Mutating a nanobody against a DUF1476 protein

The target is a DUF1476 domain-containing protein from Aurantimonadaceae.

Target sequence: MSLNDRGHDHEGRYAHDEERKFRIEARATKLLGLWAAGKLGKTGTDGEAYAAQLVNLDLGAAGPQDVFARIRADFDAAGVQQSDHQIERHRTECLEEAEKQVAAS

Starting nanobody sequence: EVQLVESGGGVVQPGGSLRLSCAASGFTSNINIMYWYRQAAGIERELIASIFTNGRAYYVDSVKGRFTISRDNSENTMYLQMNSLRAEDTGLYYCARAELDLGSGLFGDGFGDPYWGQGTLVTVSS

The predicted pose of the binder on its target:
Amino acid sequence: MSLNDRGHDHEGRYAHDEERKFRIEARATKLLGLWAAGKLGKTGTDGEAYAAQLVNLDLGAAGPQDVFARIRADFDAAGVQQSDHQIERHRTECLEEAEKQVAAS
Amino acid sequence: EVQLVESGGGVVQPGGSLRLSCAASGFTSNINIMYWYRQAAGIERELIASIFTNGRAYYVDSVKGRFTISRDNSENTMYLQMNSLRAEDTGLYYCARAELDLGSGLFGDGFGDPYWGQGTLVTVSS
Repeated sequence: MSLNDRGHDHEGRYAHDEERKFRIEARATKLLGLWAAGKLGKTGTDGEAYAAQLVNLDLGAAGPQDVFARIRADFDAAGVQQSDHQIERHRTECLEEAEKQVAAS
Repeated sequence: EVQLVESGGGVVQPGGSLRLSCAASGFTSNINIMYWYRQAAGIERELIASIFTNGRAYYVDSVKGRFTISRDNSENTMYLQMNSLRAEDTGLYYCARAELDLGSGLFGDGFGDPYWGQGTLVTVSS
């Protein structure tokens, strides 16, 4: 067995960790988007479409865009009474839940 | 049908440079991870660099500072600029791509099995 096999395993762990972080962020943003969609009165496929838009803002080709600012603007336009603190608290909860869901996969 | 096609390999002296390309076609996901792997004779294929759709990139230690991964999403092409090449960089260089599955409510693996190109050969010799 070559020494490269053992070094390769260590380098593979780094790549898997970064991919895992990317998956957790994508799932957390989807969960946050579904929550925000619910506050906006969007259900079913409309809610899923809203969440998908946020994931694309977060991780899409244009580079990361401010998901919080998008939710803030949408809530303000719709008259949704959620404070900045409430949005941030839910973002944290979604991240924790996403970590659990990705770990269980 | 999806396809990854590598190009740009060749023979170069130590200290030299090469630029590899990977043209992707037929893929439908907006969010993905693309990779460069290499395989030297008698050794398992090893990851050397990754790049996400949003341009974030990661490198293994052995190539940091010498190799730069980049992508042009409008041309659906990924690149690897390889500088300060060494004999140990010799190998078959593969492009790989994993698509992110954001399916509605069913828990997938997050990224499907990677797709692979055929490889392009890089030889670093004096």

All structures here are computed, so every effect on binding is a prediction rather than a measurement.

What happens when the starting nanobody, the first parent, receives Y35R, Y58N and G103E? Binder Y35 in CDR1 hydrogen-bonds to target E19, binder Y58 in CDR2 rests on and hydrogen-bonds to target E18, and binder G103 in CDR3 grazes target K30.

Result: The mutant comes out behind in the prediction and cannot be placed reliably on the target. Losing two tyrosines that engage glutamates may be the cost, though no mutation is tested alone.

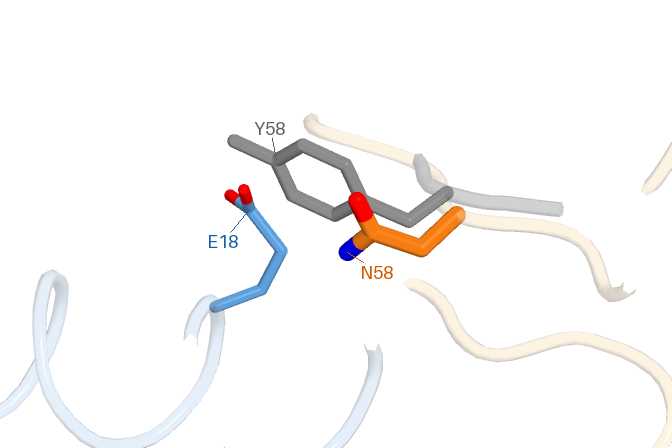
Y58N beside target E18, with the old side chain in gray, the new one in orange and the target in blue. In every panel, a dashed line is a polar contact in that particular model; a bond that most other predictions lack is treated as absent in the text.

How does the parent respond to I33Y with R56H? Binder I33 lies against target E19 and F22, while binder R56 forms a salt bridge with target E25.

Result: This pair is expected to reduce affinity, and the binding geometry is uncertain. Histidine is shorter than arginine and mostly neutral, so it probably cannot maintain the salt bridge.

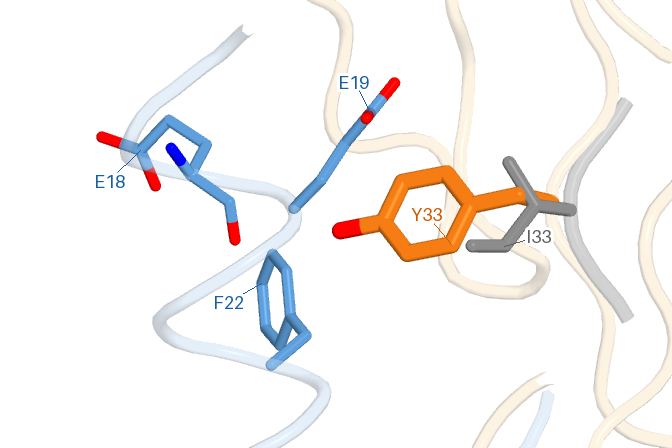
I33Y with target E18, E19 and F22.

What do T53S, S104P, L106P and F111L do together? Binder T53 contacts target G60 and A61. In CDR3, S104 skims target K30 and E48, L106 has no lasting partner, and F111 leans on target F22 and R23.

Result: The mutant comes out ahead in the prediction and becomes the parent. Binder S53 hydrogen-bonds to the backbone of target L59, and binder N54 gains bonds to the backbone of target D58 and L59. Binder P106 meets target L34, and binder L111 adds target E19 to the old contacts, although binder Y58 loses its hydrogen bond. The new bonds, the leucine's fit or a proline-stiffened loop could each contribute.

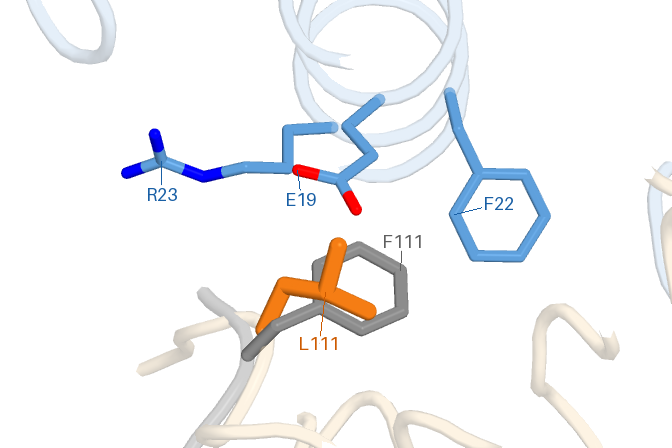
F111L with target E19, F22 and R23.

What is the effect of S29F and N30D in CDR1? Binder S29 makes no consistent contact, and binder N30 only brushes target N56, G60 and A61.

Result: Affinity is expected to fall sharply, and no dependable binding geometry emerges. The sparse original contacts do not explain so large a loss.

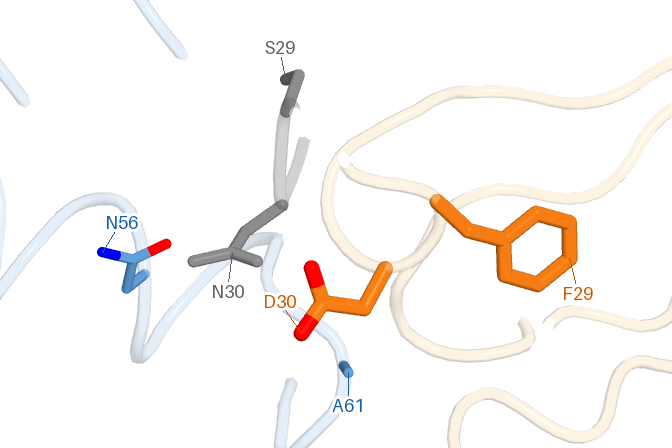
N30D and S29F near target N56 and A61, with the mutant overlaid on the parent's pose.

How does a mutant with N30V, Y35N, S53E and L111K fare? Binder N30 is peripheral, but binder Y35 bonds to target E19, binder S53 bonds to the target L59 backbone, and binder L111 covers target E19, F22 and R23.

Result: It comes out far behind in the prediction, with its placement unresolved. Asparagine may be too short to replace the tyrosine, and charges at binder positions 53 and 111 may be costly to bury.

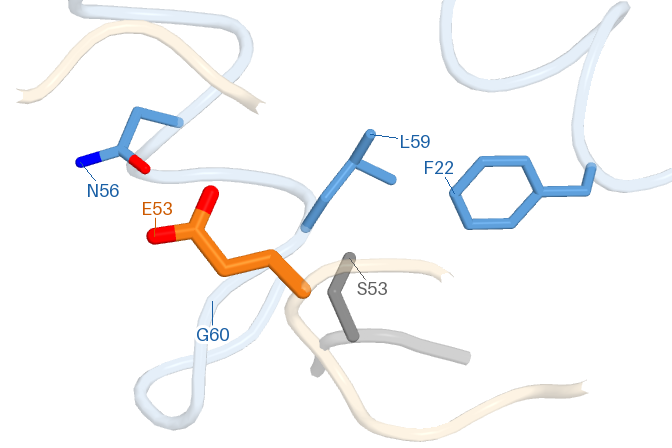
S53E with target F22, N56, L59 and G60.

What if the parent takes N54M, P104W and L111W? Binder N54 bonds to the backbone of target D58 and L59 and contacts target G63 and P64. Binder P104 grazes target K30 and E48, and binder L111 sits against target E19, F22 and R23.

Result: These mutations are expected to reduce affinity greatly, and the model finds no convincing arrangement. Methionine lacks asparagine's hydrogen-bonding amide, and the tryptophans may be too bulky.

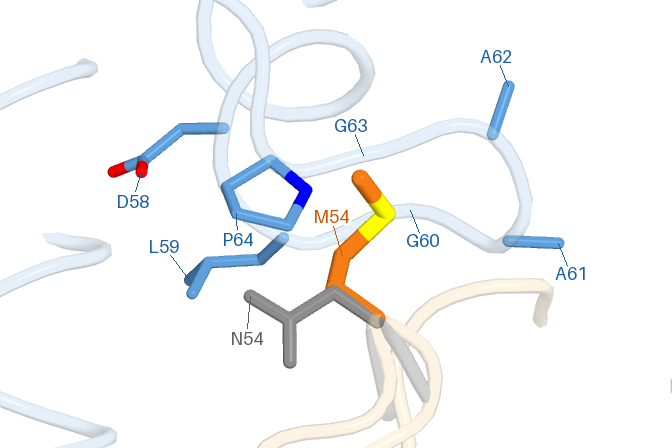
N54M along target residues D58 to P64, with the mutant overlaid on the parent's pose.

What does I33Y do when paired with F107T? Binder I33 touches target E19 and F22, and binder F107 rests on target Q101.

Result: The pair comes out behind in the prediction. Binder Y33 keeps target E19 but loses F22, binder T107 only skims target R27 and Q101, and binder N54 loses its bonds to the target backbone. Both mutants containing I33Y trail their parents, which suggests that isoleucine fits better beside the target's aromatic ring.

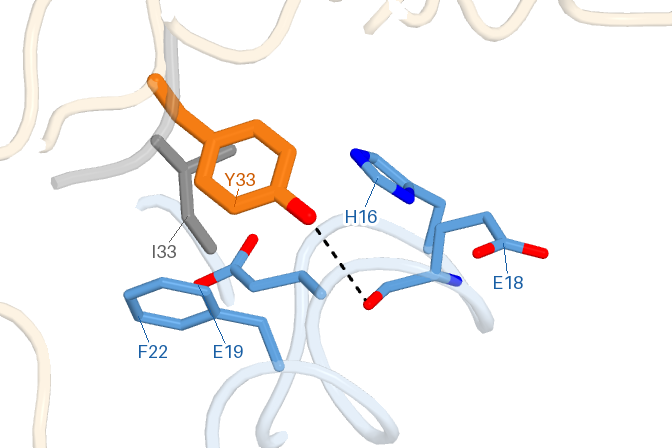
I33Y with target H16, E18, E19 and F22.

What follows from Y35H, F52L, Y58R and L100T? Binder Y35 bonds to target E19, binder F52 and L100 both contact target F22, and binder Y58 lies along target Y14 and E18.

Result: A large reduction in affinity is expected, with no trustworthy geometry to inspect. A plausible cause is thinner hydrophobic cover around target F22, together with the loss of the tyrosine's bond to target E19.

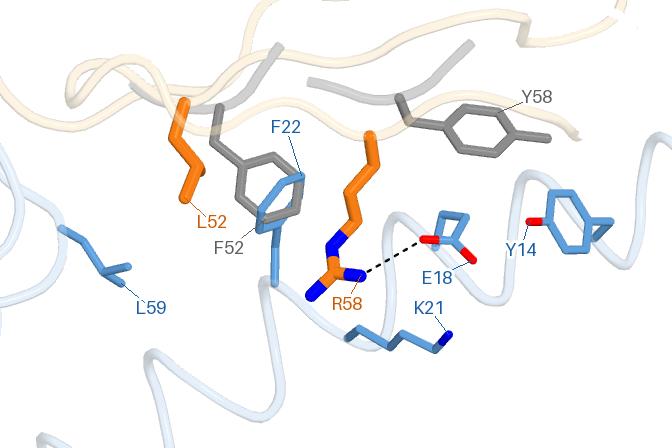
Y58R and F52L with target Y14, E18, K21, F22 and L59.

How do D109A and G110R in CDR3 affect the design? Binder D109 forms a salt bridge with target R27, and binder G110 has no regular partner.

Result: The pair is expected to enhance affinity and is carried forward. Binder A109 nestles against target A26, R27 and K30, with a backbone hydrogen bond to R27. This close fit against the helix may be worth more than the salt bridge. Binder R110 puts a positive charge near target R27, so its contacts suggest no benefit of their own.

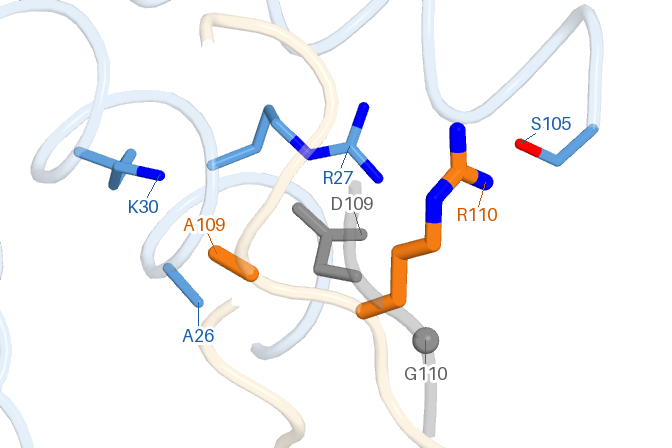
D109A and G110R with target A26, R27, K30 and S105.

What happens when P106L, R110G and L111F restore three starting residues? Binder P106 lightly touches target R27, L31, L34 and Q101, binder R110 is near target R27, and binder L111 contacts target E19, F22 and R23, with a backbone bond to R23.

Result: The mutant falls far behind in the prediction. Binder L106 meets target L31 and binder G110 grazes target R23, while binder F111 lacks the contact with target E19 and the backbone bond. Since binder A109 remains, at least one of the three replaced residues appears to matter alongside it.

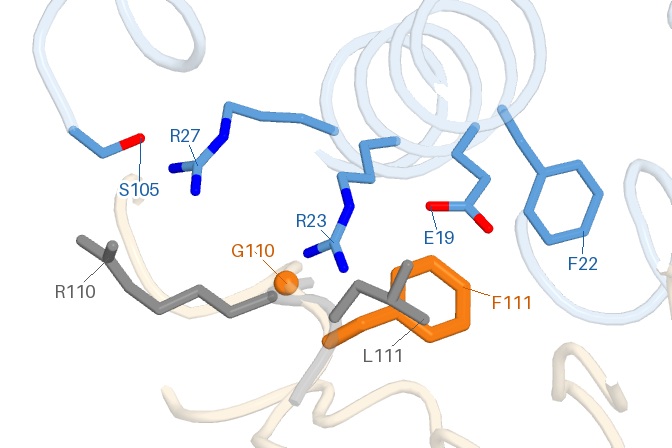
L111F and R110G with target E19, F22, R23, R27 and S105.

Where do S53T, N54D and A57T in CDR2 leave the design? Binder S53 and N54 supply hydrogen bonds to the target backbone at D58 and L59, while binder A57 makes no stable contact.

Result: The mutant comes out ahead in the prediction and is the new parent. Binder T53 rests on target G60 and A61, binder D54 only brushes the target around L59, and binder T57 stays out of contact. Binder Y58 gains target A15. With hydrogen bonds lost, the contacts do not readily explain the gain.

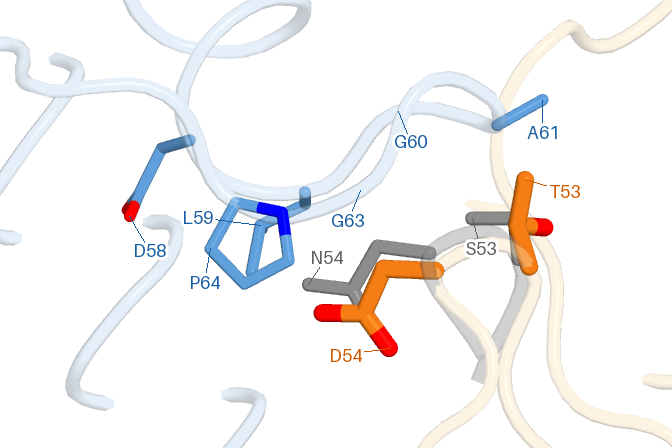
N54D and S53T with target D58, L59, G60, A61, G63 and P64.

What comes of D54Y, P104Y and A109D? Binder D54 skims target L59, G60, G63 and P64, binder P104 skims target K30 and E48, and binder A109 fits against target A26 and K30.

Result: The set is expected to reduce affinity substantially. Binder Y54 contacts target F22, L59 and P64, but the nanobody shifts and binder R56 loses its salt bridge. Binder D109 only grazes target R23 and R27. Added bulk or the loss of the alanine's fit may displace the interface.

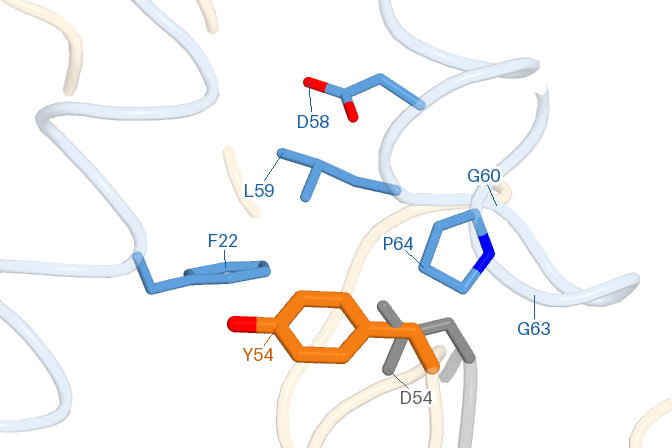
D54Y with target F22, D58, L59, G60, G63 and P64.

How do D54S, L100V and R110Q compare with the parent? Binder D54 sits loosely by target L59 and the loop after it, binder L100 spans target F22 and A26, and binder R110 is close to target R27.

Result: The prediction puts this mutant far behind. Binder S54 keeps the same light contacts, binder V100 no longer reaches target A26, and binder Q110 brushes target R27. Valine may be too short, and removing the like-charge pairing does not rescue the mutant.

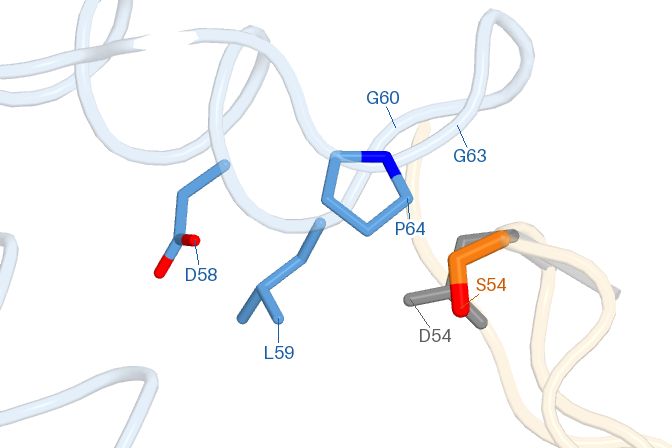
D54S with target D58, L59, G60, G63 and P64.

What do P106N, G108Y and L111T do in CDR3? Binder P106 has only glancing contacts, binder G108 makes a backbone hydrogen bond to target R27, and binder L111 lies on target E19, F22 and R23.

Result: They are expected to reduce affinity markedly. The nanobody shifts, binder N106 grazes target R27, binder Y108 meets target Q101 in place of the backbone bond, and binder T111 loses its hold. The loop probably depends on glycine's flexibility, leucine's reach or both.

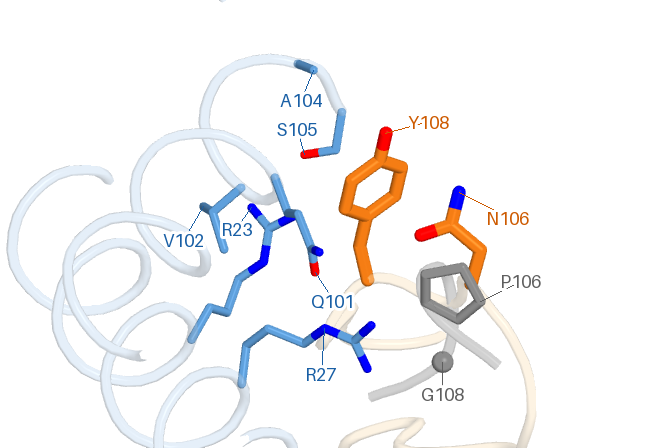
G108Y and P106N near target R23, R27 and Q101, with the parent overlaid on the new pose.

What happens with T53S, D54N and A109P? Binder T53 contacts target G60 and A61, binder D54 grazes the same region, and binder A109 touches target A26 and K30.

Result: This mutant comes out behind in the prediction. Binder S53 and N54 engage target L59, and binder P109 covers target A26, R27 and K30. However, binder L100 loses target F22 and A26, and binder F107 loses target Q101. Proline may reshape CDR3, though undoing the two CDR2 mutations could also contribute.

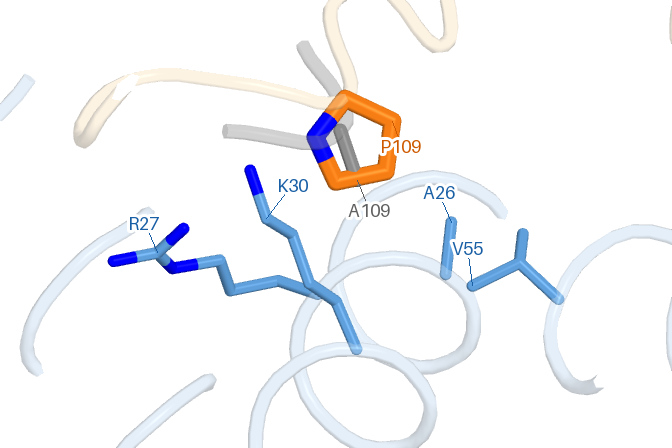
A109P with target A26, R27, K30 and V55.

How does the design respond to I31D, P104A and L111Y? Binder I31 sits among target F22, V55, N56 and L59, binder P104 brushes target K30 and E48, and binder L111 contacts target E19, F22 and R23.

Result: A steep drop in affinity is expected. The nanobody docks differently, with binder D31 and A104 lacking stable contacts and binder Y111 on target A73. A carboxylate is probably a poor match for the largely hydrophobic patch that held the isoleucine.

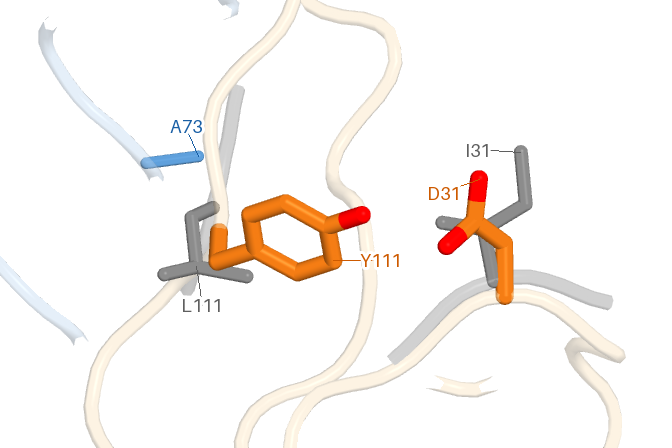
I31D and L111Y with target A73, with the parent overlaid on the new pose.

What is the effect of Y58V, L102T, G105K and A109N? Binder Y58 contacts target A15, binder L102 contacts target A52 and V55, binder G105 makes backbone bonds to target K30 and E48, and binder A109 rests on target A26 and K30.

Result: The mutant comes out behind in the prediction. In a shifted complex, binder V58 touches target A15 and E18, while binder T102 and N109 make backbone bonds to target K30 and R23, respectively. Binder K105 only grazes target R27. The new bonds apparently do not repay the loss of the leucine's packing and the glycine's bonds.

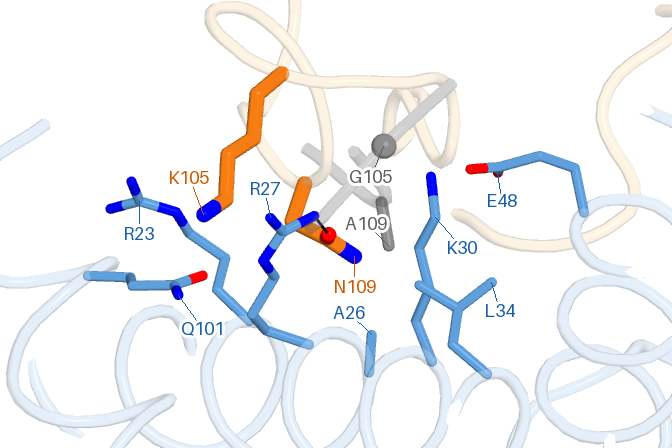
A109N and G105K with target R23, A26, R27, K30, L34, E48 and Q101.

The best design overall carries N54D, A57T, S104P, L106P, D109A, G110R and F111L, with position 53 back at threonine. It comes out far ahead of the start in the prediction, and its interface is modelled with confidence.

Final nanobody sequence: EVQLVESGGGVVQPGGSLRLSCAASGFTSNINIMYWYRQAAGIERELIASIFTDGRTYYVDSVKGRFTISRDNSENTMYLQMNSLRAEDTGLYYCARAELDLGPGPFGARLGDPYWGQGTLVTVSS

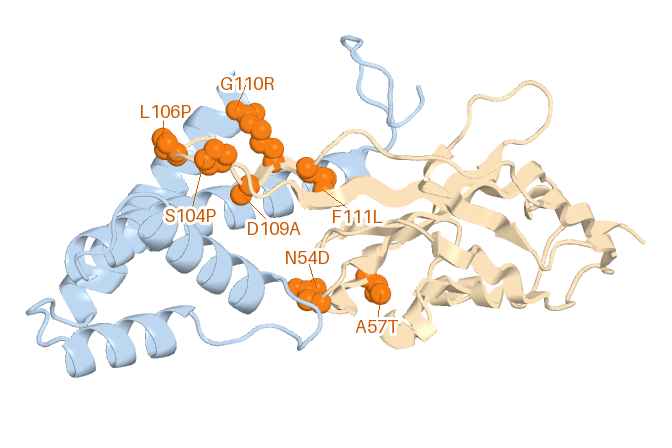
The final complex, with the target in pale blue, the binder in pale orange and side chains that differ from the start as orange spheres.

The predictions favor a binder that surrounds target F22 with hydrophobic side chains, here binder I31, I33, F52, L100 and L111, with binder L102 extending the cover to target A52 and V55. They also favor polar partners for the nearby glutamates: binder Y35 for target E19 and binder R56 for target E25. In CDR3, small residues suit the close approach to the target's helices. Binder G103, G105 and G108 offer backbone bonds to target R27, K30 and E48, and binder A109 fits against target A26 and K30. Binder T53, D54 and R110 are worth keeping, although contacts do not explain the last two.

Because the mutations come in groups, each single-position preference is an inference. The predictions argue against charge at binder positions 31 and 111, shorter side chains at 100, aromatic or polar replacements for L111, and bulk at 33, 54, 105 and 108.